Q: The target is vitelline membrane outer layer protein 1 homolog, with this sequence: MLLRYFAYVVSLTLILTCNAQTDARRVTETLRVANGGQYGSWTTDEFCPPHQFAVGYDMKIEPYQGITGDDTTLNAIALVCSDIERQHFGEKAVTSGQGPFGDWKGRVTCNQPIGSAAFLSAFDLEVEGPQGRLDDTAAGWVKFKCTQMDDGSVQDLVKDPGHNTGSWGGWSSFCPRGSAICGLQTRIEPNQGNGDDTALNDVIFYCCALDEGGSVVGK

The starting minibinder has this sequence: MYEYKRKGNVIYLWIDVPNPDRPDGRDDVVAAYIELDDDGEVVDFQPWVEDDDGNYKNRGFSPARRARIAAAILEVLPKVKAEIAAQ

Predicted complex (target, then binder):
């Protein structure tokens, strides 16, 4: 009885300690764009599980409420996570801080032929123009590049945004060779009581090495 | 209720965990990464909790929430290991 209680306590402590100390993903690069907004606070970073990477994304979009409005406000981004072998244990989506408004537009994922892995490897951000307070802080849309890991080919991964008044800032750098997007962190301007000020203004994506040492997952 | 998939020494576990602190009365929906050594002992463990939109977060757990998740996983993991060993 005492030895079983000791073993139980040690096992519980190990699980809680592992969770509390969360093994940091080995970040090989941090992707940024030049047009991110400067308002708001950076929220908590979030990562795909170990040995998993972003195969796709989703966006939480608040449509502009004006009559001619096809302007949008990006409230959140989620990364759809999968391992390099594309097995069916679940394509989890992880998200960082988010605004409270809008609807998720639906996941889009890289084209991945059987026997090939493809992951997100670069992004671009559409930001509404710097035309006073009404326009100066809100991202409207996001798009990504997919890289096929077997041959290095690159495709755009875009969900049709419709017409927006903002502008695309230009593609980020790519994740270094042998790495892919594995995490994100968002900059969120909090709600100021009238609902129009809450927005995702900027985002960082993290790249992780595909070969993070130890092949325990690959056994 | 739980589901799992094994991939080498990794177990991906999906489990519902009661959470009395939720105002909506629902269970936490948890996805866990569990890594075992060659002797079958846990060497890494990380949980994600599903938010109201169906997305997952790894951070921001209260100690009580973390303890409930760990306890639920510890209860089912021997059953999962036994099922794997019987295959």
């Amino acid at each position: 009885m005492l030895l079983r209680y000791f073993a139980y306590v040690v096992s519980l402590t190990l699980i809680l300690t592992c969770n509390a100390q969360t093994d940091a993903r080995r970040v090989t690069e941090t992707l940024r764009v030049a047009n991110g907004g400067q308002y708001g606070s950076w929220t908590t970073d979030e990562f795909c599980p170990p040995h998993q990477f972003a195969v796709g994304y989703d966006m939480k979009i608040e449509p502009y409420q004006g009559i001619t409005g096809d302007d949008t406000t990006l409230n959140a981004i989620a990364l759809v996570c999968s391992d390099i072998e594309r097995q069916h244990f679940g394509e989890k989506a992880v998200t960082s801080g988010q605004g409270p408004f809008g609807d998720w537009k639906g996941r889009v994922t890289c084209n991945q032929p059987i026997g090939s892995a493809a992951f997100l490897s670069a992004f671009d951000l559409e930001v509404e123009g710097p035309q006073g307070r009404l326009d100066d802080t809100a991202a409207g849309w996001v798009k990504f590049k997919c890289t096929q890991m077997d041959d290095g080919s690159v495709q755009d991964l875009v969900k049709d945004p419709g017409h927006n008044t903002g502008s695309w800032g230009g593609w980020s750098s790519f994740c270094p060779r042998g790495s892919a997007i594995c995490g994100l962190q968002t900059r969120i301007e909090p709600n100021q009581g009238n609902g129009d000020d809450t927005a995702l203004n900027d985002v960082i994506f993290y790249c992780c090495a595909l070969d993070e040492g130890g092949s325990v997952v690959g056994k | 209720m739980y589901e799992y998939k094994r991939k080498g020494n990794v177990i991906y576990l999906w489990i519902d965990v009661p959470n009395p602190d939720r105002p909506d009365g629902r269970d936490d929906v948890v996805a866990a990464y569990i890594e075992l050594d060659d002797d079958g002992e846990v060497v890494d463990f990380q949980p994600w909790v599903e938010d109201d939109d169906g997305n997952y977060k790894n951070r921001g757990f209260s100690p009580a929430r973390r303890a409930r998740i760990a306890a639920a996983i510890l209860e089912v993991l021997p059953k999962v290991k036994a099922e794997i060993a019987a295959q």

A: All the structures and binding effects here are computed predictions, presumably reasonable guesses, and none is a measurement.

Q: F45, on the binder's fourth strand, rests against target I15. Does the F45R variant gain or lose predicted affinity?

A: It loses a great deal of predicted affinity, and no reliable bound arrangement emerges. Arginine probably fits poorly because it brings a charge to a hydrophobic contact. The starting design remains the current lead.

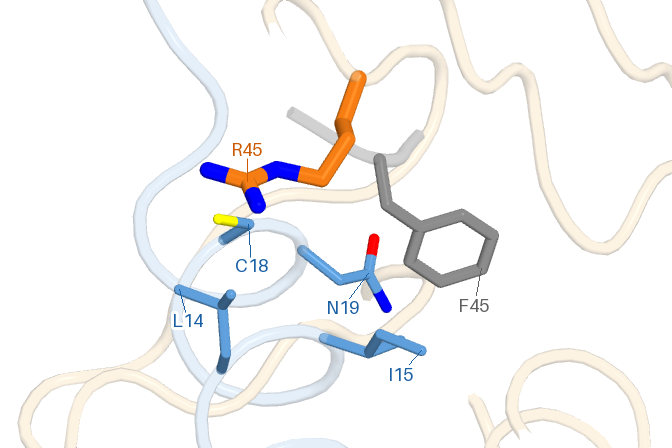
F45R near target I15, C18 and N19, with the old side chain gray, the new one orange and target residues blue. Here and below, any dashes link polar atoms that lie close in one sampled model; a bond that most other predictions lack is treated as absent in the text.

Q: Binder D51, on the same strand, only grazes target T95 and Q98. Should D51L be considered a gain-of-binding variant?

A: No, predicted binding falls sharply, and the binder's placement becomes uncertain. The aspartate's faint contacts do not explain so large a loss.

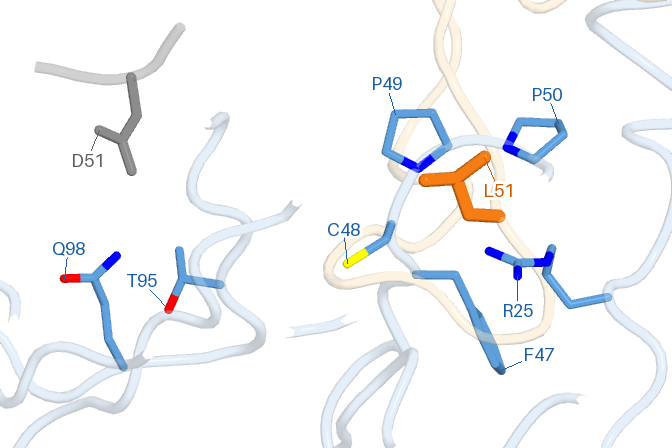
D51L with target T95 and Q98.

Q: Y12, on the binder's second strand, lies against target F89. If we introduce Y12R, should we expect the binder to improve?

A: No, expect a steep decline, with no dependable docking. A flexible, charged side chain may be a poor neighbor for the nonpolar phenylalanine ring.

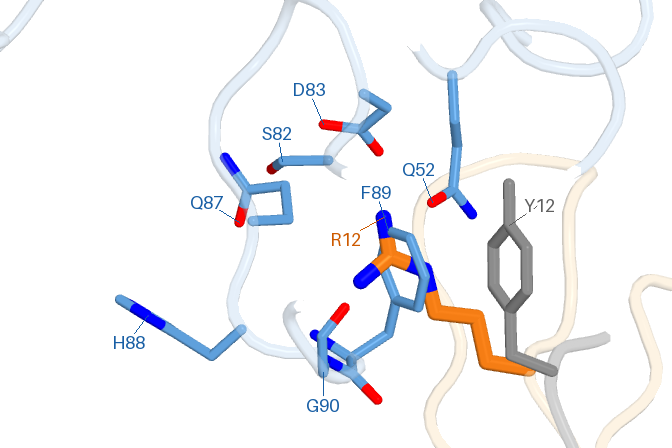
Y12R beside target Q87, H88 and F89.

Q: Binder loop residue R59 lies along target T44, D45 and E46, forming a salt bridge with D45 and hydrogen bonds involving the backbone with D45 and E46. What's the effect of R59H on binding?

A: Negative, and strongly so in the prediction, which finds no convincing complex. Histidine is shorter and mostly neutral, so it probably cannot maintain the charge pairing with this acidic loop.

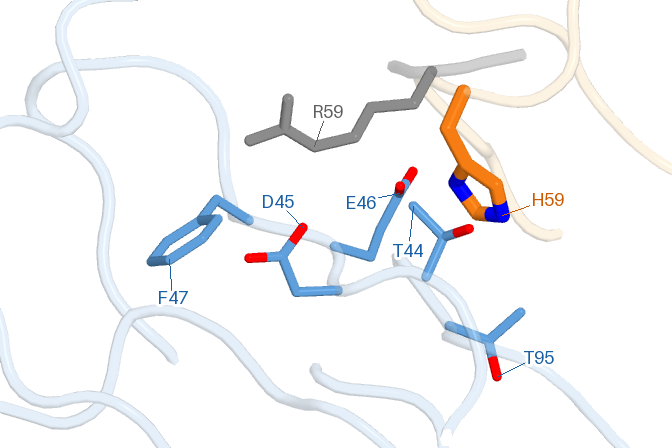
R59H beside target T44, D45 and E46.

Q: N55, on the binder's fifth strand, touches target strand residues A93 and T95. Tell me whether N55L gains or loses affinity.

A: It loses heavily in predicted affinity, and its position on the target is unresolved. Leucine is similar in shape but bulkier and nonpolar, suggesting that this spot prefers a compact polar group.

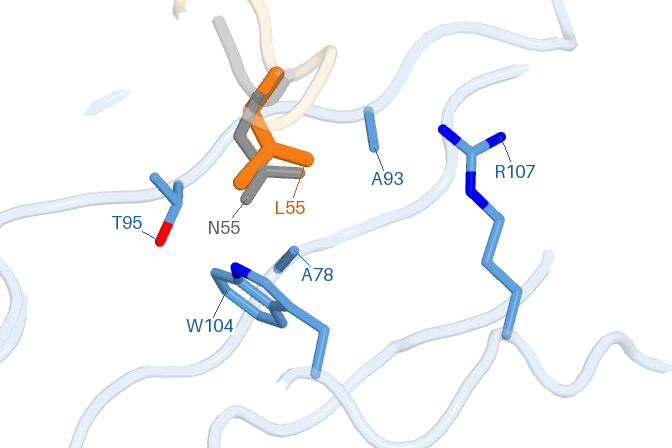
N55L near target A93, T95 and W104.

Q: Binder loop residue D53 makes a salt bridge with target K60, and both touches and hydrogen-bonds to target W104. Does D53V count as a gain-of-binding variant?

A: No, modelled binding is far weaker, without a trustworthy placement. Valine can supply neither the charge nor the side-chain hydrogen bond, which likely accounts for the loss.

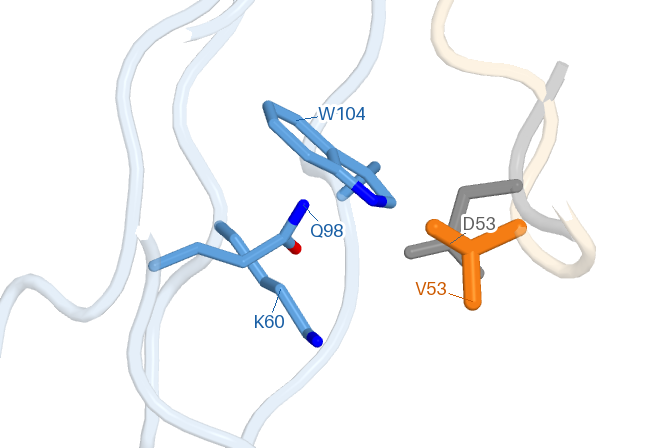
D53V with target K60, Q98 and W104.

Q: Back at binder N55, next to target A93 and T95, should we expect an improvement from N55H?

A: No, expect a decline, though a smaller one than with leucine. The bound arrangement is again uncertain. Histidine is polar, but its ring may be an awkward replacement for the small amide.

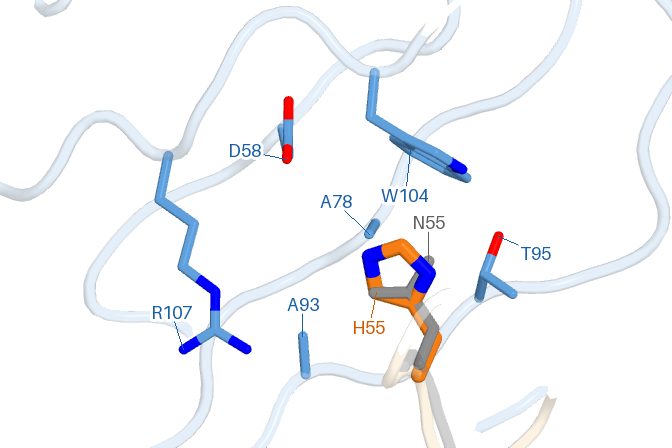
N55H near target A78, A93 and T95.

Q: Binder loop residue N58 hydrogen-bonds through its backbone to target E46. How does N58D affect binding?

A: Negatively, by a wide predicted margin, and no clear docking emerges. Aspartate has almost the same shape as asparagine, so repulsion from the target's acidic E46 is a plausible cause.

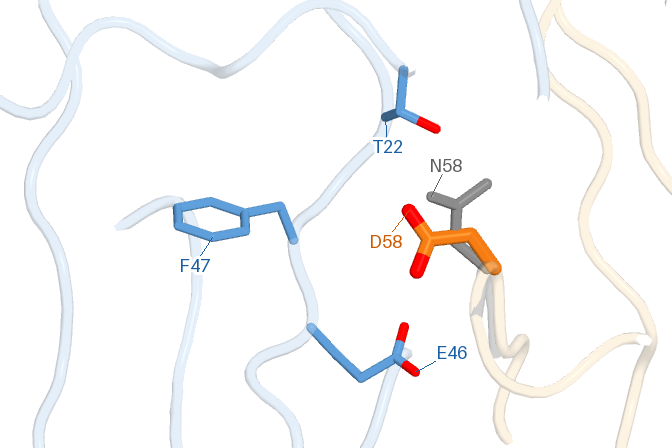
N58D with target T22, E46 and F47.

Q: N9, in a binder loop, just brushes target V216 and K219. Does N9Y gain or lose affinity?

A: It is predicted to lose a lot, and the binder cannot be placed with confidence. The asparagine's marginal contacts offer no clear explanation.

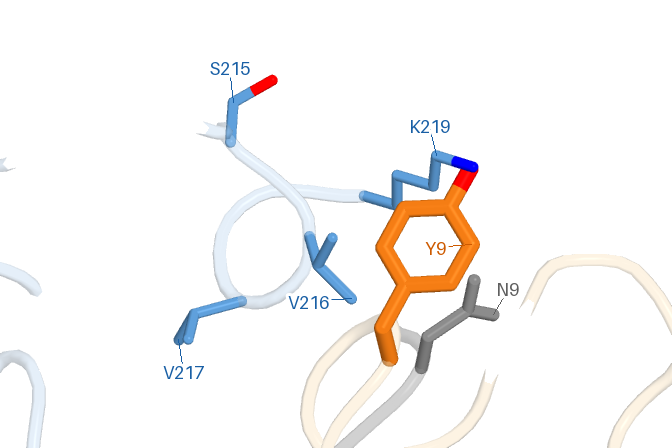
N9Y near target V216, V217 and K219.

Q: W14, on the binder's second strand, leans on target F89. Should W14L be considered a gain-of-binding variant?

A: No, computed binding drops steeply, leaving no reliable complex. Leucine probably gives up the broad ring contact while offering no new interaction in exchange.

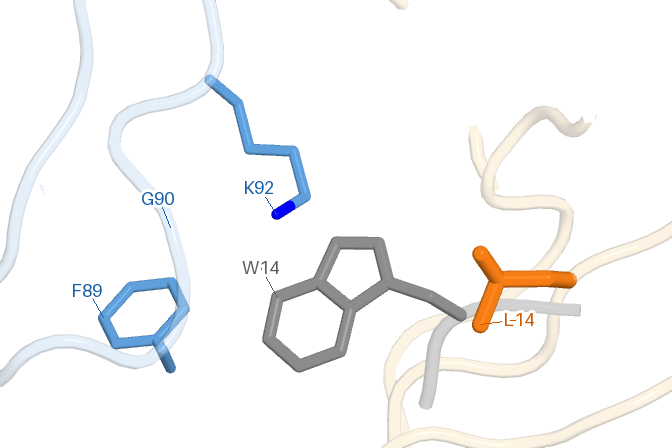
W14L beside target F89, G90 and K92.

Q: K7, on the binder's first strand, forms salt bridges with target D83 and E85 and touches Q87. Would K7Y be expected to improve the binder?

A: No, expect a large decline and an ill-defined placement. Neutral tyrosine presumably cannot replace a positive charge facing two acids. The starting design is still the current lead.

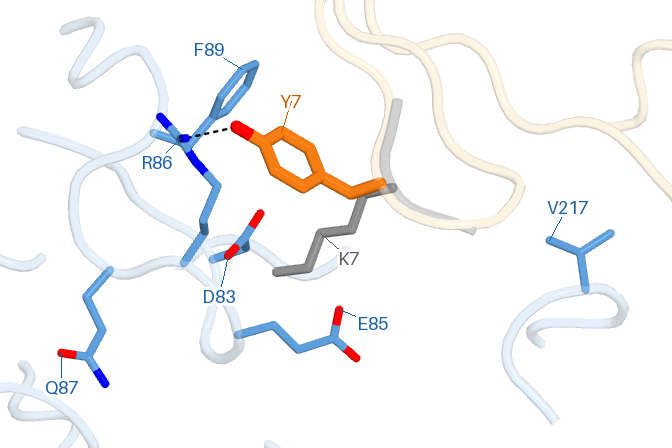
K7Y near target D83, E85 and Q87.

Q: Binder R59 spans target T44 through E46 and pairs with the charge of D45. What's the effect of R59K?

A: Positive, according to the prediction. Lysine keeps the salt bridge to target D45 and the backbone hydrogen bond to E46, with less packing. The binder shifts, and its Y33 gains a hydrogen bond to target H51. A slimmer positive side chain may preserve the charge pair while letting the binder settle better. This variant becomes the current lead.

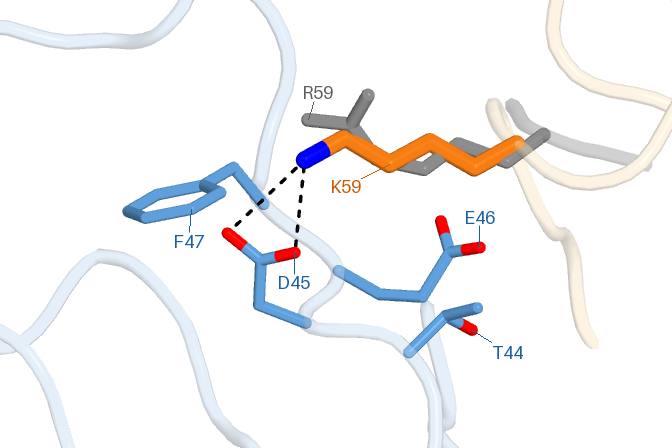
R59K beside target T44, D45 and E46.

Q: With R59K in place, consider binder N58 and its backbone bond to target E46. Tell me whether N58Q gains or loses affinity.

A: It gains predicted affinity. The backbone bond persists as the binder shifts. Binder K57 trades hydrogen bonds to the backbone of target T95 and S96 for a hydrogen bond to T44 and a salt bridge with E46, while binder L74 gains contact with target S11. Glutamine adds no contact itself, so the benefit is probably indirect. The current lead now carries R59K and N58Q.

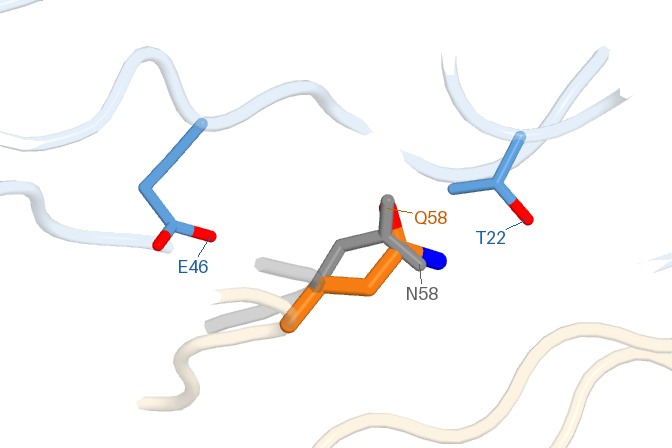
N58Q with target T22 and E46.

Q: Q46, on the binder's fourth strand, sits against target P50. Is Q46H a gain-of-binding variant?

A: No, it loses binding in the prediction. Histidine still touches target P50 and also reaches T22, so the contacts do not explain the decline. The current lead keeps glutamine.

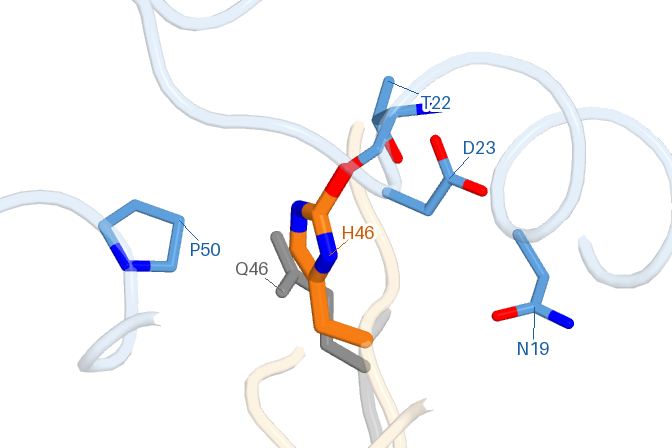
Q46H near target T22 and P50.

Q: Binder Q58 holds target E46 through a backbone hydrogen bond. If we introduce Q58Y, should we expect improvement?

A: No, expect a large decline. Tyrosine keeps that bond and adds packing and a hydrogen bond with target N19. However, binder W14 loses contact with target G90, binder Q46 leaves target P50, and binder K57 loses its hydrogen bond to target T44. Accommodating the ring may cost more elsewhere than it earns locally.

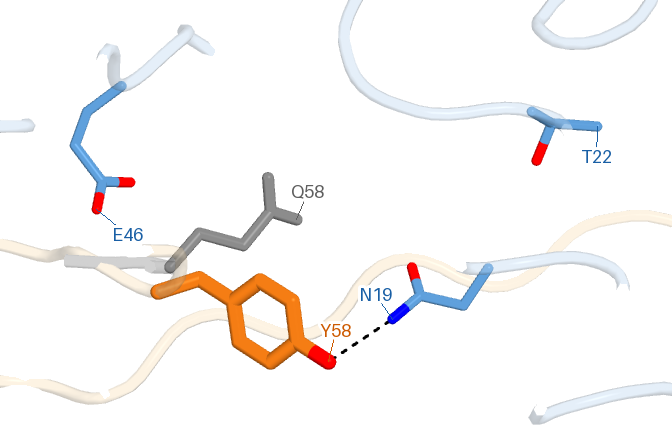
Q58Y with target N19, T22 and E46.

Q: In the current lead, binder W14 lies against target F89 and G90. What does W14D do to binding?

A: The predicted effect is positive. Aspartate forms a salt bridge with target K92, the binder shifts, and its Y12 leaves target F89. The new charge pair seems to repay the lost aromatic packing, as leucine could not, although that substitution belongs to a different background. W14D joins R59K and N58Q in the current lead.

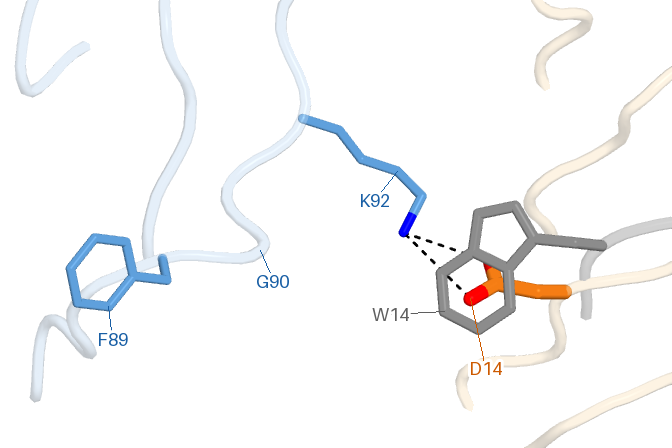
W14D beside target F89, G90 and K92.

Q: Binder Q58 still makes its backbone bond to target E46. Does Q58V gain or lose affinity?

A: It loses a great deal of modelled affinity. That bond survives, but the binder moves. Its K57 gives up target T44 and the E46 salt bridge for a hydrogen bond to the T95 backbone, and its W48 loses a hydrogen bond to the backbone of target F47. New packing of binder F45 on target L16 and binder W48 on target K92 apparently cannot compensate. Valine branches close to the backbone, which may distort the loop.

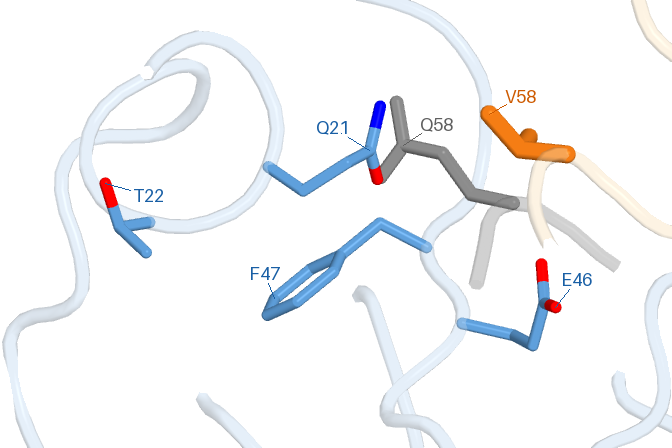
Q58V near target T22, E46 and F47.

Q: In the current lead, binder N55 touches target T95. Should N55I be considered a gain-of-binding variant?

A: No, it is predicted to lose binding. Isoleucine nestles among target A78, A93, V94, T95 and W104, and binder K59 gains packing against target E46. Yet binder K57 loses its hydrogen bond to target T44 and its salt bridge with E46. Those polar interactions may be worth more than the added hydrophobic contact, so asparagine stays.

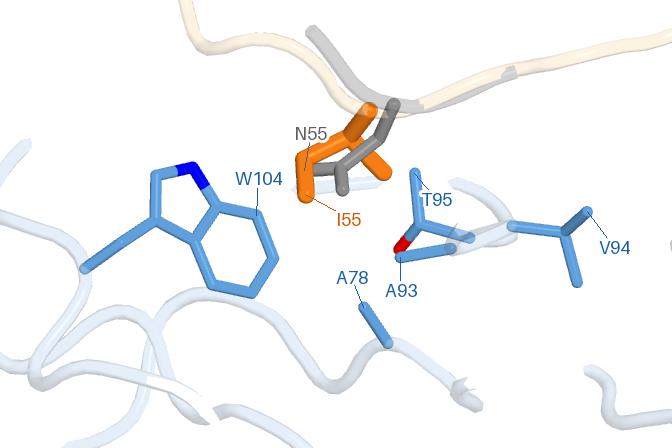
N55I among target A78, A93, V94, T95 and W104.

Q: Which design comes out best overall?

A: The variant combining W14D, N58Q and R59K, which is predicted to bind far better than the start and has a confidently modelled interface. Its sequence is: MYEYKRKGNVIYLDIDVPNPDRPDGRDDVVAAYIELDDDGEVVDFQPWVEDDDGNYKQKGFSPARRARIAAAILEVLPKVKAEIAAQ

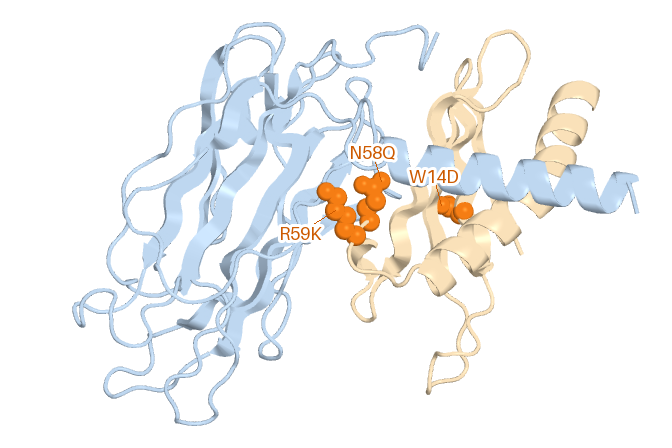
The whole final complex, with the target pale blue, the binder pale orange and the side chains that differ from the start as orange spheres.

Q: What does this target want from a binder?

A: The predictions favor a paired strand flanked by complementary charges. Binder Y56 makes backbone hydrogen bonds with target A93 and T95. Next to it, binder K57 and K59 meet the target's acidic E46 and D45, with lysine preferred over arginine or histidine at 59. Elsewhere, a positive side chain at binder position 7 suits target D83, and a negative one at 14 suits target K92.

Around the target loop from F47 to H51, the binder's aromatic Y33 and W48 supply packing and hydrogen bonds, and glutamine is favored over histidine at 46. The predictions also favor aspartate at binder position 53, hydrogen-bonded to target W104, a compact asparagine at 55, and a neutral, flexible glutamine at 58.

They disfavor arginine at binder positions 12 and 45, hydrophobic replacements at 51, 53 and 55, leucine at 14, tyrosine at 7 or 9, and an acid, a large ring or a beta-branched side chain at 58. Extra local contact appears to be a poor trade when it disturbs the polar interactions along target T44 to E46.